The binder covers a helical, largely acidic surface on a bacterial DUF3375 family protein, where carboxylates lie beside a few nonpolar side chains, two glutamines and an arginine. The binder is a 119-residue nanobody, numbered sequentially rather than by an antibody convention. All structures and outcomes here were computed, with each sequence change judged from a modelled interface and none measured.

Target sequence, possibly one domain of the protein: MALDYTTLDILRQNHPAWRLLRAQHAPLVASFLHRVFIVPNVRILSQADLVEALEDELFALRQQQGADLFPGTAQNYLNDWADNEKGWLRKFYPEGTDEPHFDLTAATEKALSWLEGLTE

Starting nanobody: QVQLVESGGGLVQAGGSLRLSCAASGITLSSYFGGWYRQAPGKERELVAGITRKLGITYYADSVKGRFTISRDNAKNTVYLQMNSLKPEDTAVYYCAAIDRSSTTPDYWGQGTQVTVSS

Predicted structure:
């Protein structure tokens, strides 16, 4: 299919991968999700595990870059990234549990794969 | 009783290497943010390197990035600082520290170990 102007303008406005790459906090989102899902080849993480991991990431960044860099809590960021308007994570409840779990959306997988290609 | 015990300090020529160790008892280091700090005479104690809890994300002061490496051996409950390409300005007392996730400053400190780098 051709990548015409109208198609690309719609993608720029609406596609979650494009929105991730242009997001203010894209470096945090991309680096963290790559570290916890892609590098260890993990498809699904519980909310508890993901919150703990993001708390660690934020702590490290704040130590290096300043205490006010990312004012939200880990839970707030995860809920935001899983919101329908973002669409970077999918939040769901596995059968037999009442604890939320998360996986990457296909859009996020594409964005991370593209970013890896840039660093090669 | 929580105890952090540093070892490995000493006198070394510029360009040399040292490896510091910090053995912990009374806590599980991987449940804390681990760190190395240093204090030169007349200066404030400063962060050198840190390592996060179970994920072990490492971070460094700009002055040591590329020369120093923090690591942890969970089986030995010990955190390490490998110091390469040492410079006279690295001369300081080095302290091991552990930080609880709810704290902004270290909750536990070691006694310190002297590192002296001669020109």
């Amino acid at each position: 299919m051709a990548l015409d102007y109208t198609t690309l303008d719609i993608l720029r406005q609406n596609h979650p991968a494009w929105r991730l790459l242009r997001a203010q906090h894209a470096p945090l989102v991309a680096s963290f999700l790559h570290r916890v899902f892609i590098v260890p080849n993990v498809r699904i993480l519980s909310q508890a595990d993901l919150v703990e991991a993001l708390e660690d990431e934020l702590f490290a960044l704040r130590q290096q870059q300043g205490a006010d860099l990312f004012p939200g809590t880990a839970q707030n960021y995860l809920n935001d990234w899983a919101d329908n308007e973002k669409g970077w994570l999918r939040k769901f409840y596995p059968e037999g549990t009442d604890e939320p779990h998360f996986d990457l959306t296909a859009a996020t997988e594409k964005a991370l794969s593209w970013l890896e290609g840039l660093t090669e | 009783q929580v105890q952090l015990v540093e070892s490995g300090g000493g006198l070394v020529q510029a360009g040399g290497s040292l490896r510091l160790s910090c053995a912990a008892s009374g806590i599980t280091l991987s449940s804390y943010f681990g760190g190395w700090y240093r204090q030169a005479p007349g200066k404030e104690r400063e962060l050198v390197a840190g390592i996060t809890r179970k994920l072990g994300i490492t971070y460094y002061a700009d002055s040591v990035k590329g020369r120093f490496t923090i690591s942890r051996d969970n089986a030995k409950n010990t955190v390490y600082l490998q110091m390469n390409s040492l410079k006279p300005e690295d001369t300081a007392v080095y302290y091991c520290a552990a930080i609880d996730r709810s704290s902004t400053t270290p909750d536990y400190w070691g006694q310190g170990t002297q590192v002296t780098v001669s020109s």

Initially, CDR2 made most of the contacts, assisted by the binder's F33 in CDR1, Y60 in the framework, and I99 and R101 in CDR3. Each candidate was built on and compared with the reference, the best design up to that point.

## Candidate 1: L55R

The binder's L55, in CDR2, rested against the target's A53. Replacing it with arginine was predicted to be strongly deleterious. No reliable pose emerged, but a long, charged side chain may be a poor partner for alanine's methyl group, even on an acidic surface.

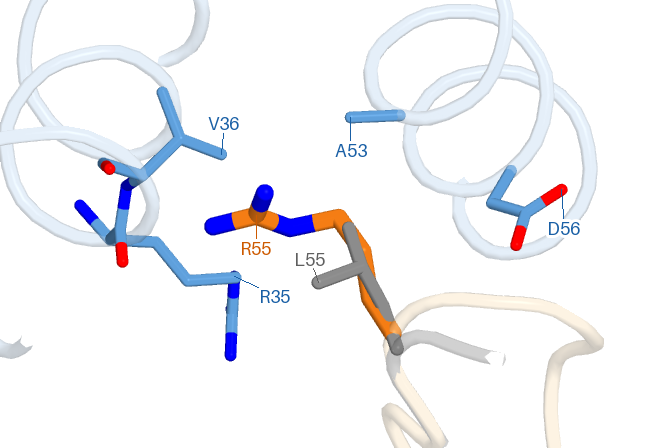
L55R with the variant laid onto the earlier pose, showing the old side chain in gray, the new in orange and target R35, V36, A53 and D56 in blue. Throughout, dashed lines are the polar contacts of just the one model drawn; a bond that most other predictions lack is treated as absent in the text.

## Candidate 2: R101N

In CDR3, R101 formed a salt bridge with the target's E55. The asparagine candidate scored below the reference. Shorter and uncharged, N101 only grazed E55, so the missing ion pair was the likely cost in this pose.

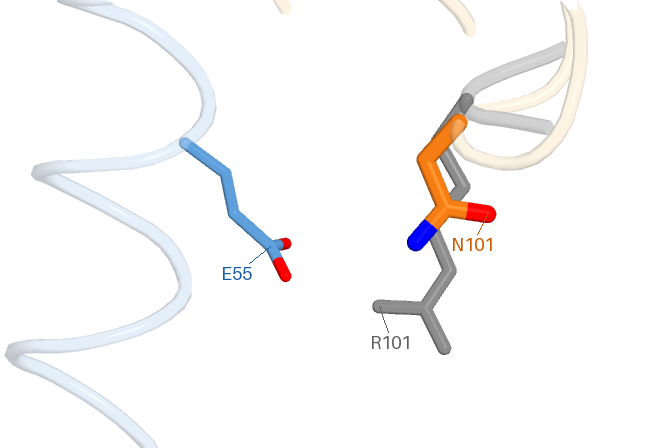
R101N beside target E55.

## Candidate 3: T52S

T52S removed a methyl group from a CDR2 residue lying against the target's D56. It scored far above the reference and was carried forward.

S52 still touched D56, but the pose shifted. The binder's framework Y37 gained packing and a hydrogen bond with target Q63, and its K54 reached target D49. Binder L55 left target A53, and binder I57 left target D56 and E57. The smaller side chain may have let the nanobody settle more favorably.

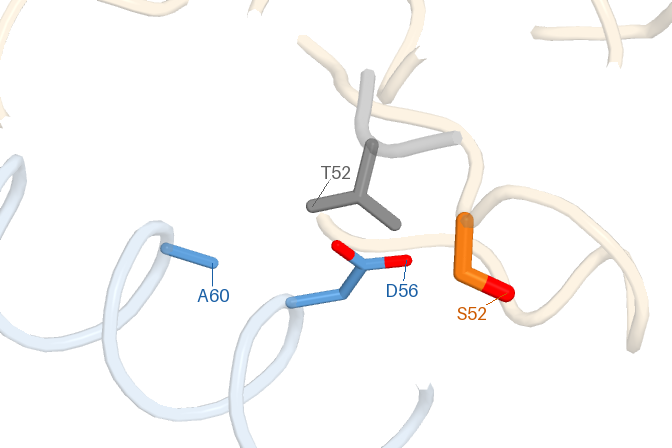
T52S with target D56 and A60.

## Candidate 4: F33Y and S52A

F33Y added a hydroxyl to the CDR1 ring covering target D56, F59 and A60, while S52A removed one from the serine against D56. The pair scored far below the reference.

Y33 hydrogen-bonded to D56 but no longer reached A60, and A52 stayed against D56. Binder L55 regained target A53, but Y37 lost target Q63, and binder R53 lost its backbone hydrogen bond to D56. The new polar contact apparently could not offset these losses, for which either substitution could be responsible.

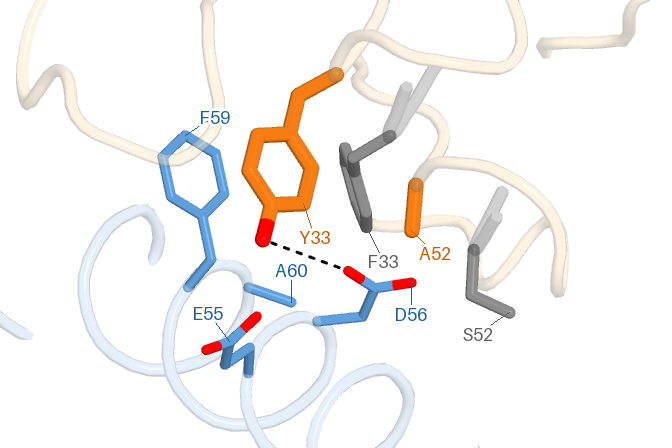
F33Y and S52A with target E55, D56, F59 and A60.

## Candidate 5: I57L and R101N

CDR2's I57 leaned on the target's R35, and R101 now lay against target E55 without a salt bridge. Changing them to leucine and asparagine was predicted to be beneficial, and the candidate became the reference.

L57 stayed on R35, which gained hydrogen bonds from the binder's T58 backbone and Y59. Binder L55 returned to target A53, although Y37 lost its packing on target Q63. N101 only brushed target E55 and D56. Leucine's different branching may have helped CDR2 close around R35, and the binder's arginine may have been cheaper to lose with its salt bridge already gone. Neither substitution was tested alone in this background.

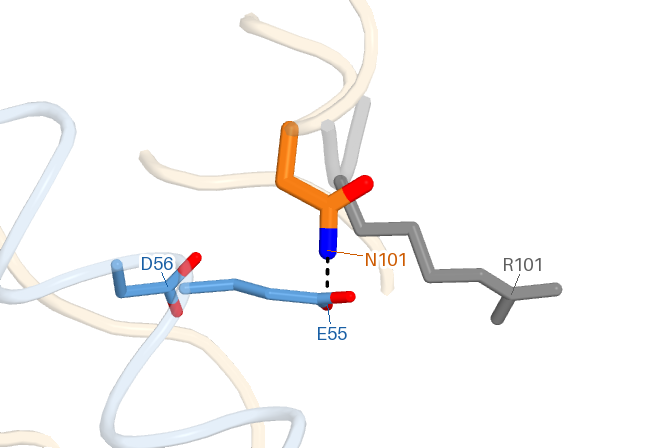
R101N with target E55 and D56.

## Candidate 6: S103G

S103, in CDR3, had no persistent contact with the target. With glycine there, the candidate scored above the reference and replaced it. G103 made no lasting contact either, so the contacts do not explain the gain, though added loop flexibility is one possibility.

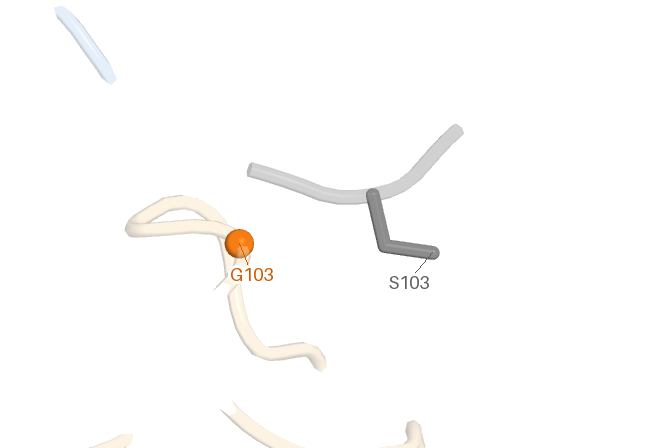
S103G, with the old binder laid onto the new pose and no target residue near enough to draw.

## Candidate 7: T58D

The binder's T58, in CDR2, hydrogen-bonded through its backbone to target R35. Aspartate at this position was predicted to be deleterious.

D58 kept that bond and added a salt bridge with R35, and binder R53 gained one with target E52. However, binder L57 came off R35. That packing may have been worth more than the new ion pairs, since exposed charges must compete with water.

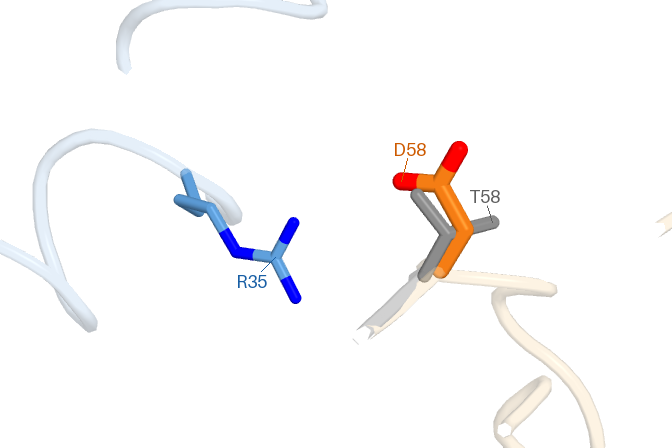
T58D beside target R35.

## Candidate 8: L57I and N101R

Two starting residues were restored together. Binder L57 had been resting on target R35, while N101 by now hydrogen-bonded to target D56 and touched target F59. The double reversion scored below the reference.

R101 kept the F59 contact, formed a salt bridge with D56 and hydrogen-bonded to the backbone of target E55. I57 touched target R35 and V36, but binder T58 and Y59 lost their hydrogen bonds to R35, and Y59 also lost its packing there. This mirrored candidate 5 and suggested that the network around R35 mattered more than an extra charge pair.

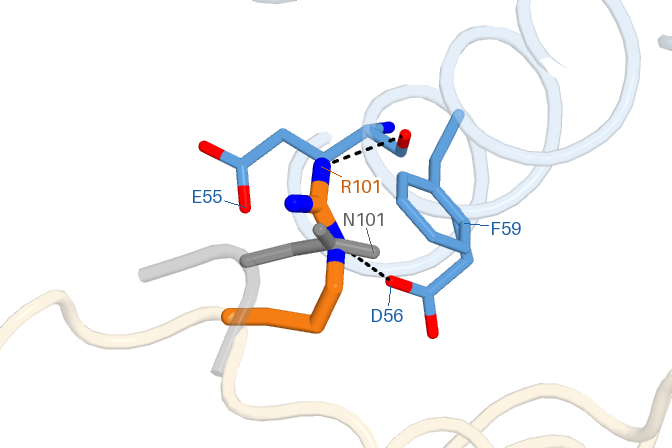
N101R with target E55, D56 and F59.

## Candidate 9: R53Y and I99F

CDR2's R53 formed salt bridges with target E55 and D56, packed against target E52 and D56, and made hydrogen bonds to both of those residues involving backbone atoms. CDR3's I99 sat against target F59. Making both binder positions aromatic was predicted to be strongly deleterious.

The complex could not be modelled with confidence. Losing the positive charge among three carboxylates was a plausible cause, though the bulkier F99 may have contributed.

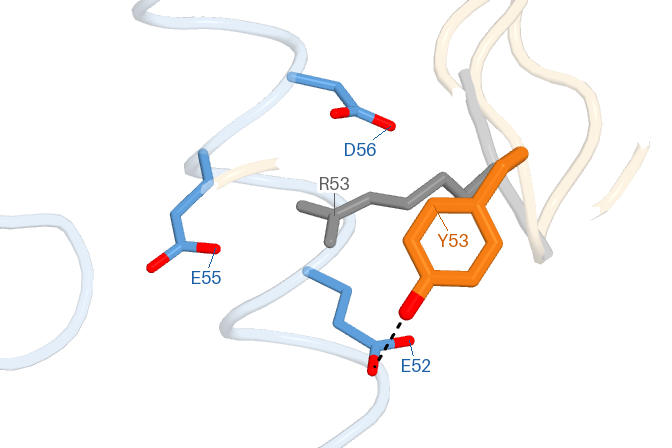
R53Y with target E52, E55 and D56.

## Candidate 10: R53F and Y59I

R53F altered the same arginine at the acidic cluster. Y59I replaced a CDR2 tyrosine that hydrogen-bonded to target R35 and E57 and packed against both, as well as target A60. This candidate fell far below the reference and yielded no dependable pose. Neither new side chain can form hydrogen bonds, so two polar anchors were probably lost at once.

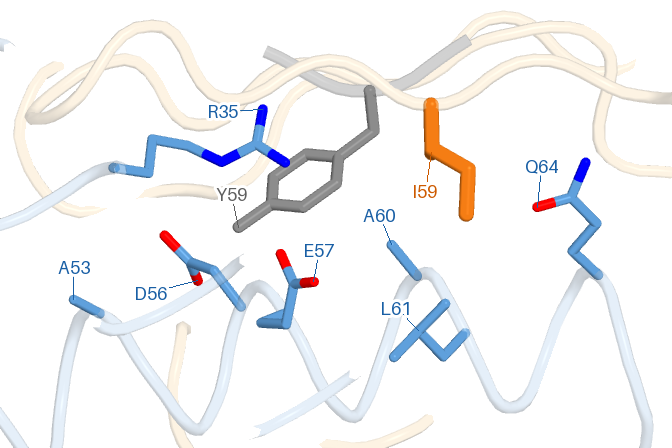
Y59I with target R35, A53, D56, E57, A60, L61 and Q64.

## Candidate 11: S52G and L57T

The binder's S52, against target D56, became glycine, and its L57, against target R35, became threonine. Together they were predicted to be strongly deleterious.

G52 scarcely reached D56, while T57 remained on R35. Binder Y59 gained packing on D56 and a hydrogen bond to the backbone of target E57. The two smaller residues may have left CDR2 underpacked, but their effects could not be separated.

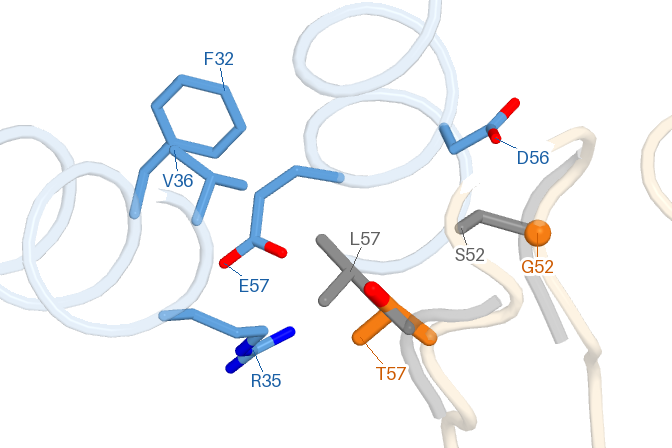
L57T and S52G with target F32, R35, V36, D56 and E57.

## Candidate 12: T58L

T58L revisited the binder residue whose backbone bonded to target R35. The substitution was predicted to be neutral, and the reference was retained. L58 made the same bond, consistent with this position engaging the target through its main chain and tolerating a different uncharged side chain.

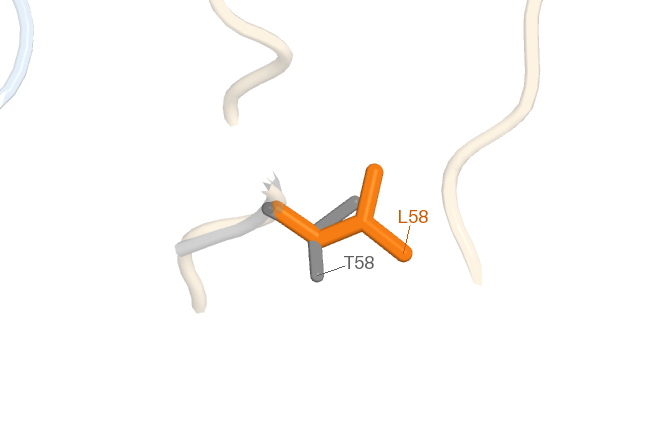
T58L, with no target residue close enough to draw.

## Candidate 13: F33I and L57T

Isoleucine replaced the binder's F33, which spanned target D56, F59 and A60, and threonine replaced its L57 on target R35. The result scored far below the reference, and its placement on the target was uncertain. Isoleucine may be unable to cover what the flat ring did, but L57T also featured in candidate 11's drop and could account for this one.

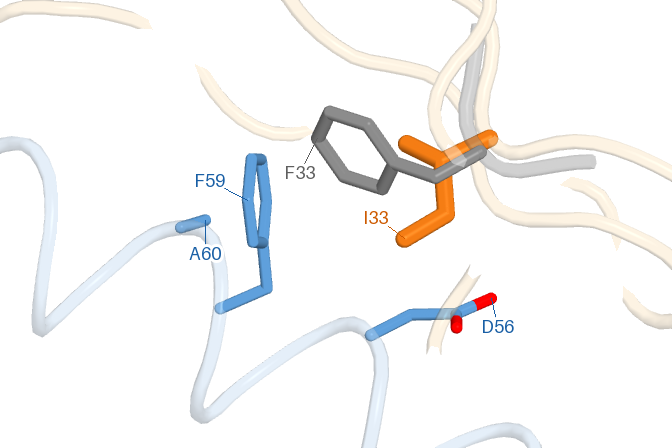
F33I with target D56, F59 and A60.

## Candidate 14: Y59R

The binder's Y59 linked target R35 and E57 by hydrogen bonds and also lay on target A60. Arginine in its place was predicted to be strongly deleterious.

R59 formed a salt bridge with E57 and kept A60, but brought its positive charge close to R35. Some contacts appeared elsewhere, while binder F33 lost target A60, and binder K54 and Y60 lost backbone hydrogen bonds to target E52 and Q64, respectively. Neutral tyrosine probably suits this spot because it can engage both of the target's opposite charges without repelling either.

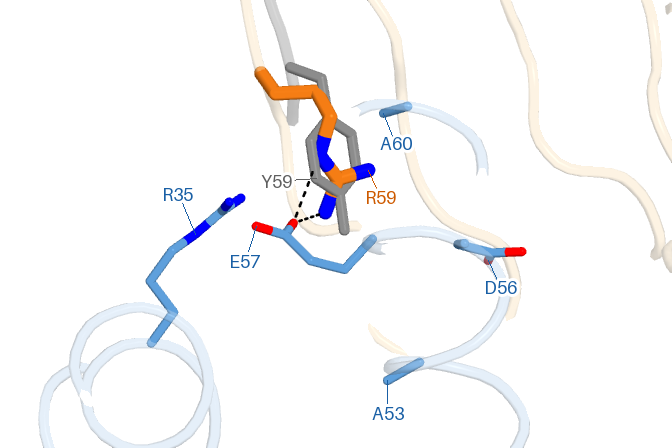
Y59R with target R35, A53, D56, E57 and A60.

## Candidate 15: L57F

L57F put a ring where the binder's leucine met target R35. It scored far below the reference.

F57 reached both R35 and target V36, but the binder's L55, R53 and F33 lost packing on target V36, D56 and A60, respectively. The ring seemed too bulky, gaining a contact at its neighbors' expense.

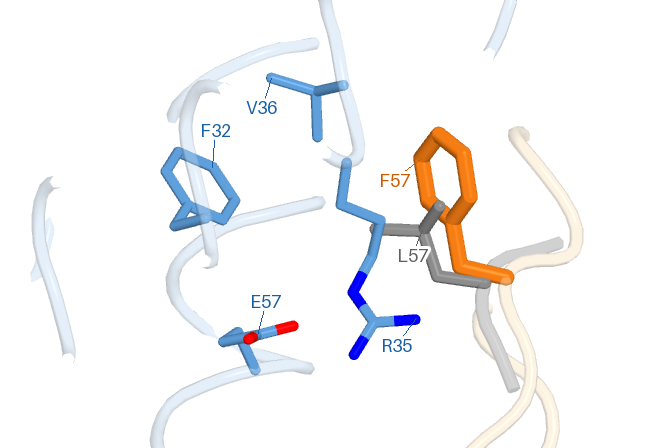
L57F with target F32, R35, V36 and E57.

## Candidate 16: R53E

R53E reversed the charge of the binder residue salt-bridged to target E55 and D56. The prediction was strongly deleterious.

E53 touched target E52, placing its carboxylate near both E52 and D56. Binder N101 picked up target E55, but K54 lost target D49 and E52, and F33 lost target A60. Repulsion in place of the salt bridges was the likely cause, supporting the reading of candidates 9 and 10.

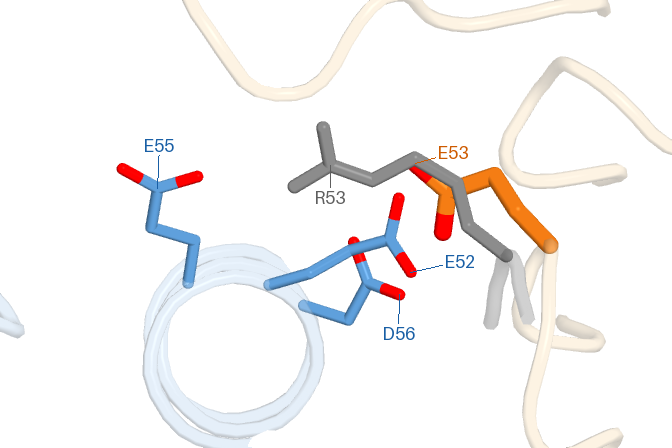
R53E with target E52, E55 and D56.

## What the predictions favor

The best design was candidate 6, carrying T52S, I57L, R101N and S103G. It scored far above the starting nanobody, with a confidently modelled interface.

Final sequence: QVQLVESGGGLVQAGGSLRLSCAASGITLSSYFGGWYRQAPGKERELVAGISRKLGLTYYADSVKGRFTISRDNAKNTVYLQMNSLKPEDTAVYYCAAIDNSGTTPDYWGQGTQVTVSS

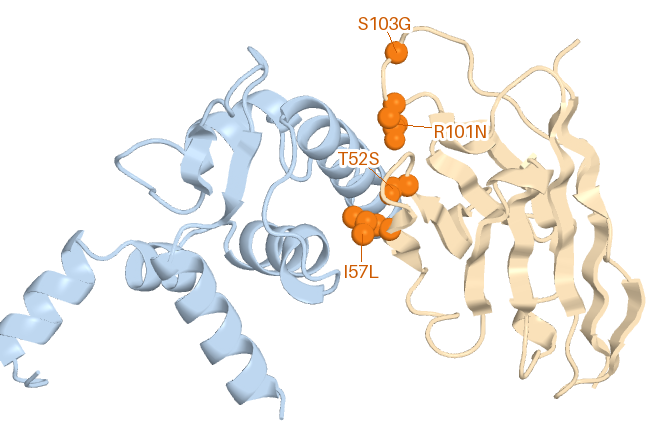
The final complex, with the target in pale blue, the binder in pale orange and side chains that differ from the start as orange spheres.

The predictions favor an interface carried by CDR2, with positive charge directed at the acidic cluster: binder R53 among target E52, E55 and D56, and K54 at target D49. Beside D56, binder position 52 did best as serine. Around target R35, the preferred arrangement was leucine at binder position 57, a backbone hydrogen bond from an uncharged residue at 58, and tyrosine at 59 bridging to target E57.

Nonpolar contacts came from binder L55 on target V36 and A53, and from F33 and I99 on target F59, although those last two were only varied in pairs. Binder Y37, L47 and Y60 supplied framework contacts to target Q63 and Q64. In CDR3, glycine was favored at 103, and asparagine at 101 only in the company of L57.

The predictions argue against removing or reversing the charge at binder position 53, arginine at 55 or 59, aspartate at 58 and phenylalanine at 57. Added salt bridges did not pay off when existing packing or hydrogen bonds were lost with them.